# A nanobody against a helical face of a DUF5659 protein

A cysteine, with a glutamate one helical turn before it and a glutamine one turn after, lay in the middle of the site on the target, a DUF5659 domain-containing protein from a spirochete endosymbiont of Olavius algarvensis.

Target sequence: MEPIQTDSIQEHSIRTSDFYEAAYYLSEGIPPEEITCRHLNKNIICDFYFDPRQIGSHQFNYHSSQAIVNLLAFRRSYAEVLTCANQAKREYRKGQKSASYGE

Starting nanobody: QVQLQESGGGLEQPGGSLRLSCATSGVDFDTSALGWYRQAPGKQRELVATFLSAYLIKYADFVEGRFTISRDNAKNTVYLQMNGLRPEDTAVYYCHALEVDLDTGRPIDYWGQGTQVTVSS

Predicted starting complex, target first:
Amino acid sequence: MEPIQTDSIQEHSIRTSDFYEAAYYLSEGIPPEEITCRHLNKNIICDFYFDPRQIGSHQFNYHSSQAIVNLLAFRRSYAEVLTCANQAKREYRKGQKSASYGE
Amino acid sequence: QVQLQESGGGLEQPGGSLRLSCATSGVDFDTSALGWYRQAPGKQRELVATFLSAYLIKYADFVEGRFTISRDNAKNTVYLQMNGLRPEDTAVYYCHALEVDLDTGRPIDYWGQGTQVTVSS
Repeated sequence: MEPIQTDSIQEHSIRTSDFYEAAYYLSEGIPPEEITCRHLNKNIICDFYFDPRQIGSHQFNYHSSQAIVNLLAFRRSYAEVLTCANQAKREYRKGQKSASYGE
Repeated sequence: QVQLQESGGGLEQPGGSLRLSCATSGVDFDTSALGWYRQAPGKQRELVATFLSAYLIKYADFVEGRFTISRDNAKNTVYLQMNGLRPEDTAVYYCHALEVDLDTGRPIDYWGQGTQVTVSS
């Protein structure tokens, strides 16, 4: 657990709401450090956060069409990303109900 | 086909400890969200702790560092170590698994039968 100061893990992390990007990092053995959710219109969007020290060149490779994956590792990682996001959204919605927003 | 079997519940004194176990079968242990919910009489079922992924864990605020979730991948088993038990922790504790069907994108929930935890007042 990092020391509590004025900064959060979110401010020092690589963030993505692209589930394919998150799955790519996970398939390369780089787990997310955190997931958060927010509203965008009527949708709930999840952001995954990664340690930039672990990411290395993977962020650049993903965004420059140079990422290469093991197909089965990526498939498993994508399933895990979807599952994680679904659970996180469920918990986010519960917080919205206590604030008197409807579903 | 999917089965979640809880064990380890019982009666404890305040400040005591219990370790719950959930043996799973038929679920994709590596890609599922796996965790624990609880339901006290007259209350809604609520999250206690869950693996959102193999590496991300979420605890409910009321846990306050007293409970620790862990897993044994070789045994397909999830654990909840409960320390510092309080009377308000009295509830039926349920193992929960969430999978996403990649073909449809739909989440599928599985529940165990529950194990009773009672903390004397």

Every structure and binding effect described here was predicted by computation, and none was measured at the bench. Numbering is sequential along each chain and follows no antibody scheme.

In the starting design, the first lead, CDR1 and CDR3 lay along the target's helix between Arg75 and Arg90. CDR2 reached a neighboring loop and strand, while framework Tyr37 hydrogen-bonded to target Gln87 and Glu91.

## Round 1: Ser53Asp

Ser53, in CDR2, rested against target Glu80. Aspartate ranked far worse and gave no reliable binding pose, probably because it brought one negative charge up against another.

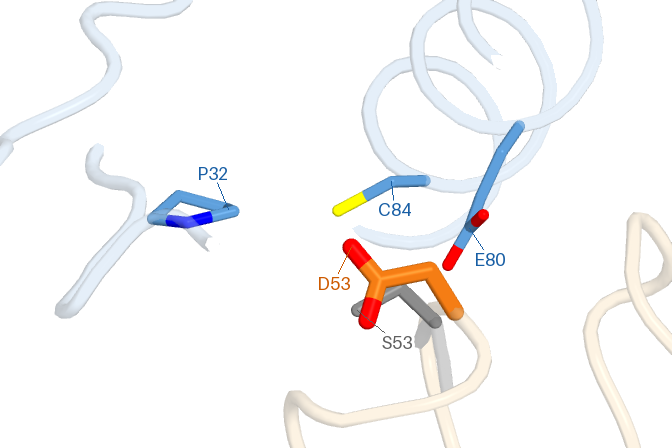
Ser53Asp overlaid on the earlier pose, with the old side chain gray, the new one orange, and target Pro32, Glu80 and Cys84 blue. Throughout, dashed lines are the polar contacts of just the one model drawn; only those that persist from model to model count as bonds in the text.

## Round 2: Leu34Met + Ala54Glu

The binder's Leu34 had no steady target contact, while its Ala54 hydrogen-bonded through the backbone to target Glu80. The predicted effect was negative, and the pose became uncertain. Repulsion from that glutamate was plausible, though neither substitution was tested alone.

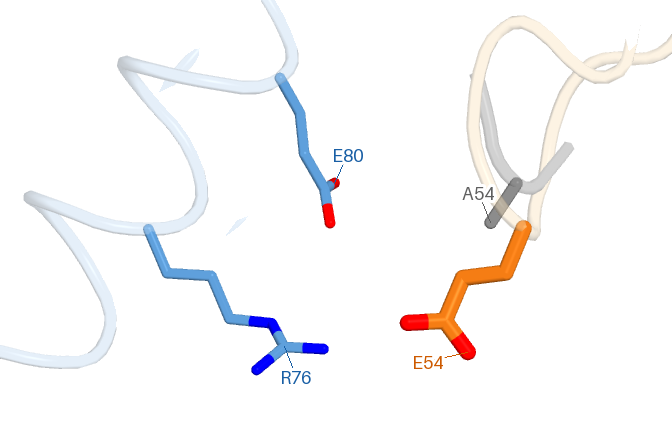
Ala54Glu beside target Arg76 and Glu80.

## Round 3: Val100Ile

In CDR3, Val100 sat on target Leu82 and Thr83. Isoleucine ranked better, and this design became the current lead. Ile100 kept those neighbors and reached target Asn86, which binder Pro107 stopped touching. The extra carbon probably filled the space along the helix more fully while preserving valine's branched shape.

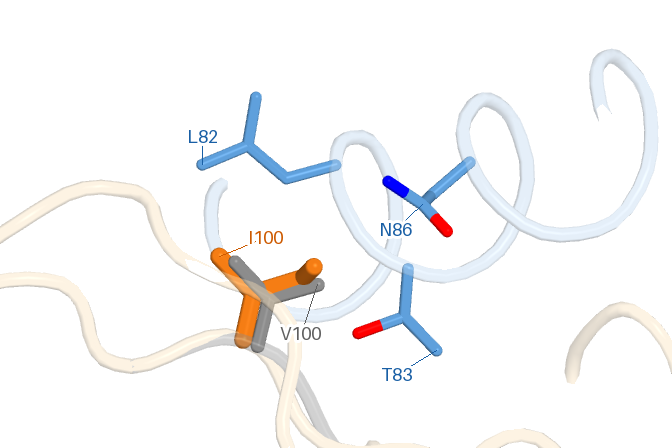
Val100Ile with target Leu82, Thr83 and Asn86.

## Round 4: Leu102Val

Further along CDR3, Leu102 covered target Arg75, Tyr78 and Ala79. Valine was predicted to be neutral and was not kept. It retained Tyr78 and Ala79 but fell short of Arg75, suggesting that this contact contributed little.

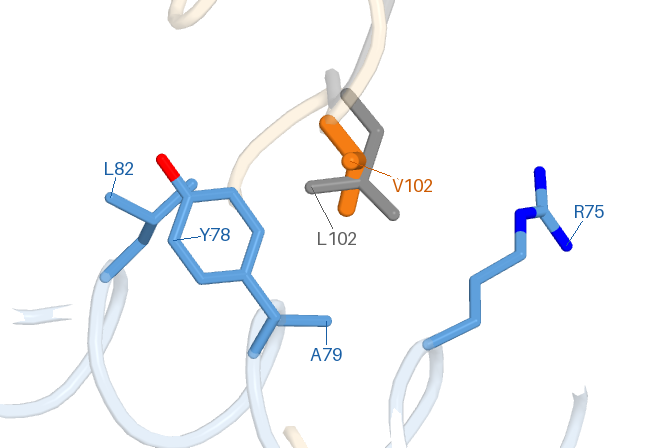
Leu102Val with target Arg75, Tyr78, Ala79 and Leu82.

## Round 5: Thr31Asn

Thr31 of CDR1 lay against target Arg76 and Glu80, its backbone hydrogen-bonded to target Thr83. The substitution was computed to be unfavorable. Asparagine only grazed these residues, and binder Asp30 lost its salt bridge to target Arg76. Threonine's compact branch may have helped seat the loop.

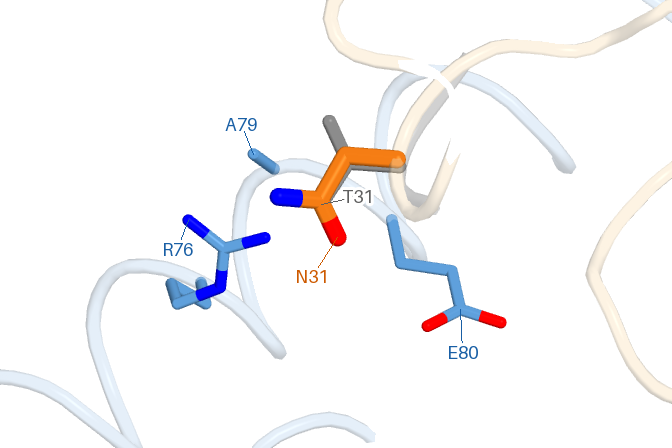
Thr31Asn near target Arg76, Ala79 and Glu80.

## Round 6: Ala33Pro + Leu56Trp

Binder Ala33 touched target Gln87, and binder Leu56 lay along the target from Pro32 to Ile35. The pair brought a large predicted loss, with no trustworthy model of the complex. Proline could have distorted CDR1, or tryptophan could have crowded the target's strand.

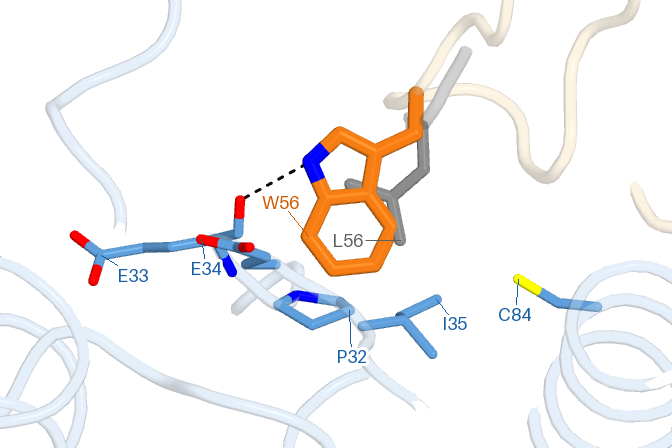
Leu56Trp with target Pro32 through Ile35 and Cys84.

## Round 7: Ser53Arg + Leu98Pro

In the current lead, Ser53 contacted target Glu80 and Cys84, while Leu98 in CDR3 spanned target Thr83, Asn86, Gln87 and Arg90. This variant ranked far worse and could not be placed with confidence. Arginine may have been too large, and proline may have sacrificed both packing and loop shape, but their effects were not separated.

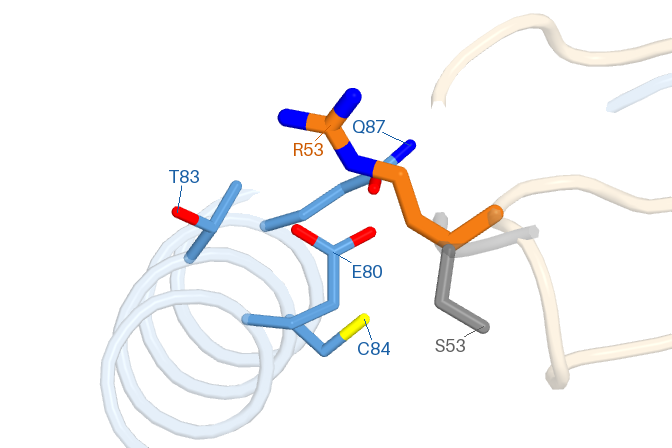
Ser53Arg with target Glu80, Thr83, Cys84 and Gln87.

## Round 8: Asp109Tyr

Asp109 of CDR3 formed a salt bridge with target Arg90. Tyrosine was predicted to be strongly deleterious, and no dependable pose emerged. Losing the charge pair was the likeliest cause, although the ring's bulk could also have mattered.

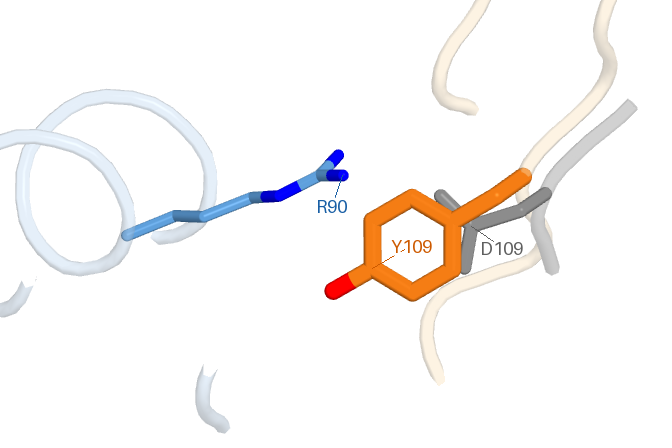
Asp109Tyr opposite target Arg90.

## Round 9: Ser53Val

Valine replaced the binder's serine next to target Glu80 and Cys84. The design ranked worse. Val53 kept those contacts and added target Pro32, but binder Leu56 lost its own contact with that proline. Taken with the aspartate result, this suggested a tight spot suited to a small, uncharged side chain.

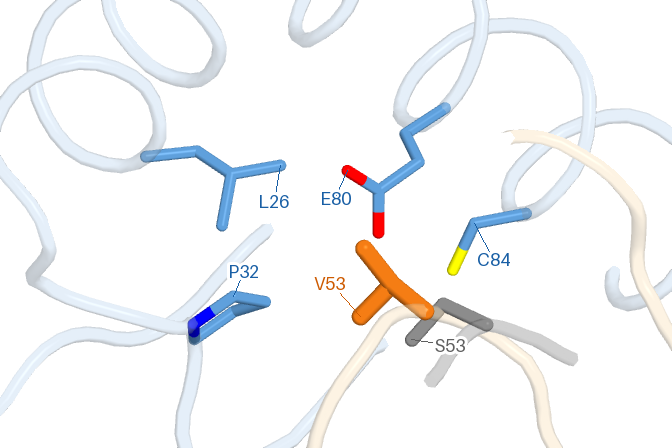
Ser53Val among target Leu26, Pro32, Glu80 and Cys84.

## Round 10: His96Asn + Leu98Lys

Binder His96 only brushed target Gln87 and Arg90, whereas binder Leu98 was seated against them and against target Thr83 and Asn86. The predicted effect was strongly negative, leaving the binding geometry unresolved. Lysine's charge may have been unwelcome so near the arginine, though the histidine replacement could have shared the blame.

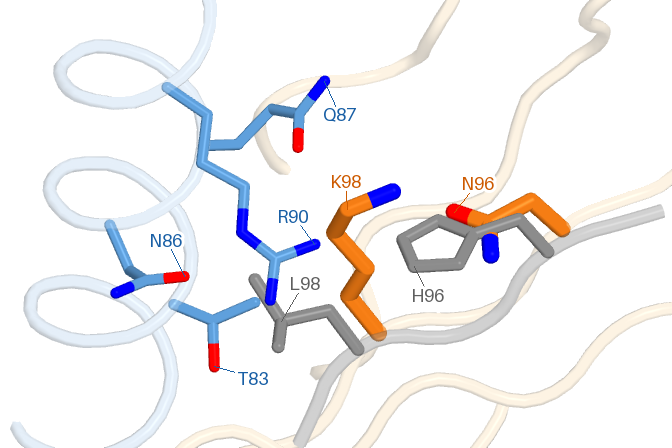
His96Asn + Leu98Lys with target Thr83, Asn86, Gln87 and Arg90.

## Round 11: Ala33Asp

Ala33 of CDR1 leaned on target Gln87. Aspartate produced a large predicted loss and no convincing pose. A carboxylate is costly to strip of water, and this one probably had little room where a methyl group had been.

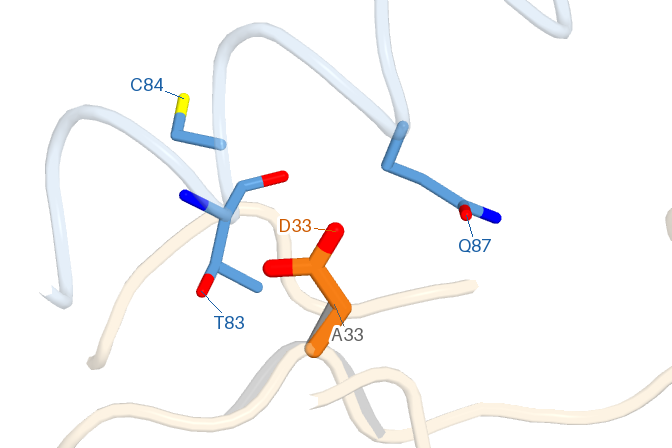
Ala33Asp superposed on the earlier pose, with target Thr83, Cys84 and Gln87.

## Round 12: Leu52Ile + Leu102Tyr

Leu52 in CDR2 met target Cys84 and Gln87, and Leu102 in CDR3 met target Arg75, Tyr78 and Ala79. Together the substitutions were computed to be highly unfavorable. With the complex poorly defined, no contacts could show whether isoleucine's earlier branch or tyrosine's bulk was responsible.

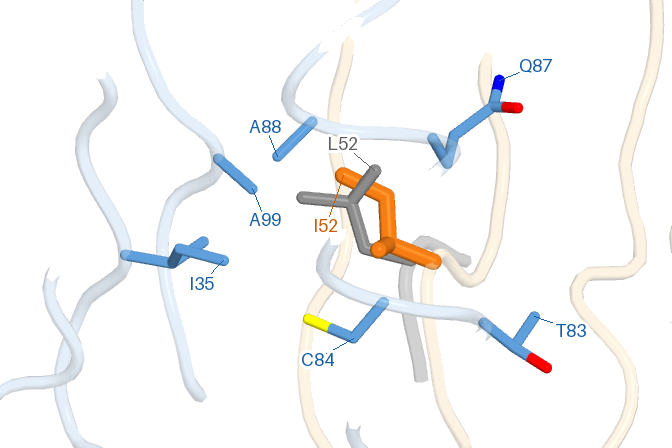
Leu52Ile with target Ile35, Thr83, Cys84, Gln87 and Ala88.

## Round 13: Leu98Gln

Binder Leu98, nestled among target Thr83, Asn86, Gln87 and Arg90, was now changed alone. Glutamine ranked worse. It hydrogen-bonded to Asn86 and still touched Gln87, but gave up the other packing, and binder Tyr37 lost its hydrogen bond to target Gln87. Leucine apparently did more by covering the carbon portions of these polar side chains.

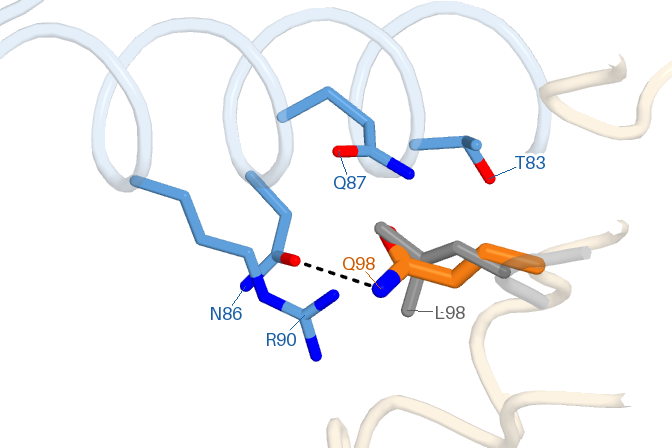
Leu98Gln facing target Thr83, Asn86, Gln87 and Arg90.

## Round 14: Thr31Asn + Thr50Leu

Binder Thr31 engaged target Arg76, Glu80 and Thr83, while Thr50 of CDR2 scarcely reached target Gln87. The result was a predicted loss, so the current lead still carried only Val100Ile. Leu50 made fuller contact with Gln87, and Asn31 kept Arg76 and the backbone bond to Thr83 but lost its packing on Glu80. Having been unfavorable alone, the asparagine was the likelier culprit.

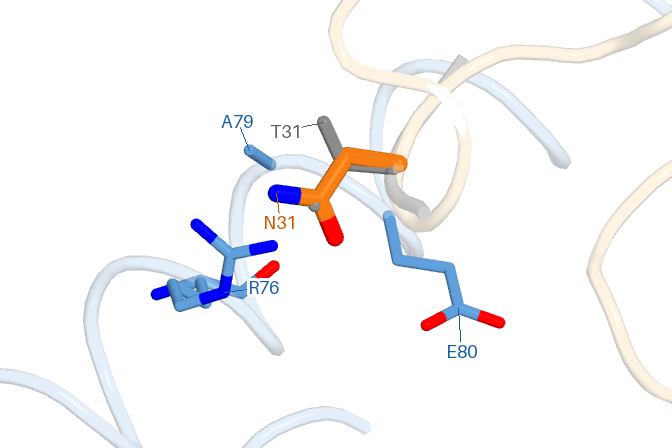
Thr31Asn alongside target Arg76, Ala79 and Glu80.

## Round 15: Asp30Gln + Leu52Met

Binder Asp30 made a salt bridge with target Arg76, and binder Leu52 rested on target Cys84 and Gln87. The pair was predicted to be beneficial, and both joined the current lead. Gln30 only skimmed target Arg76 and Glu80, while Met52 kept leucine's partners and extended to target Ala88. Methionine's flexible reach may have outweighed the lost bridge, but neither substitution could be credited alone.

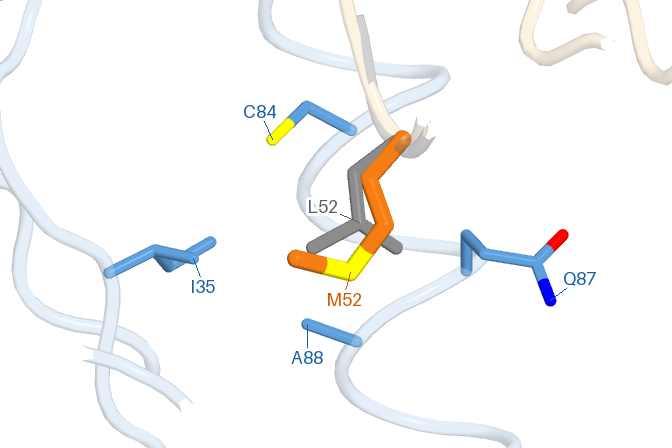
Leu52Met with target Ile35, Cys84, Gln87 and Ala88.

## Round 16: Ala54Arg

Ala54 of CDR2 held target Glu80 through a backbone hydrogen bond. Arginine gave a predicted gain and was kept. It preserved that bond, lay against the glutamate and formed a salt bridge with it, while binder Leu56 gained contact with target Cys84. Charge complementarity was the likely reason, consistent with the loss when Ala54Glu was part of a pair.

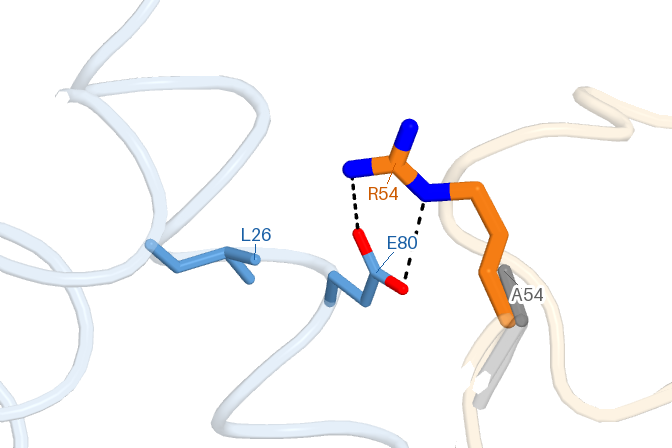
Ala54Arg with target Leu26 and Glu80.

## The final design

The best design, Asp30Gln + Leu52Met + Ala54Arg + Val100Ile, ranked far better than the start.

Final sequence: QVQLQESGGGLEQPGGSLRLSCATSGVDFQTSALGWYRQAPGKQRELVATFMSRYLIKYADFVEGRFTISRDNAKNTVYLQMNGLRPEDTAVYYCHALEIDLDTGRPIDYWGQGTQVTVSS

Its interface was confidently predicted. In this model, target Arg76 formed a salt bridge with binder Asp28 and a hydrogen bond with binder Gln30.

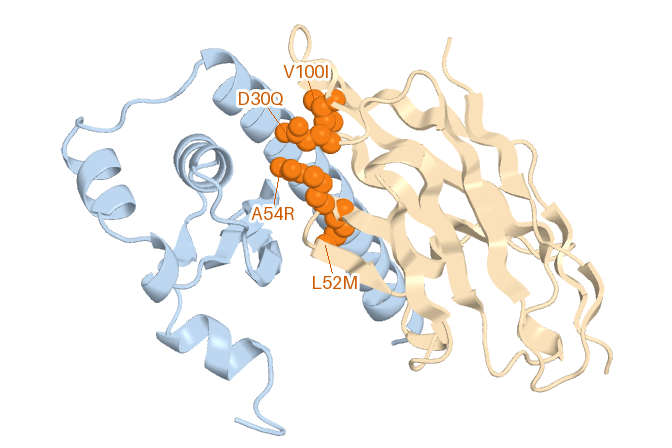
The final complex, with the target pale blue, the binder pale orange, and side chains that differ from the start as orange spheres.

## What this target wants from a binder

The predictions favored opposite charges facing the helix, with binder Arg54 on target Glu80 and binder Asp109 on target Arg90. Between them they favored aliphatic packing: Leu98 and Ile100 over the target's stretch from Leu82 to Arg90 and, in company with Gln30, Met52 over target Cys84, Gln87 and Ala88. Binder Tyr55 and Leu56 covered the adjoining patch, and position 102 accepted leucine or valine.

Where the binder came close, the models preferred its small Thr31, Ala33 and Ser53. They disfavored acids at binder positions 33 and 53, and probably 54, polar replacements for Leu98, and tyrosine in place of Asp109. A new contact did not ensure a predicted gain, as Val53 and Gln98 each made one while a neighbor lost another.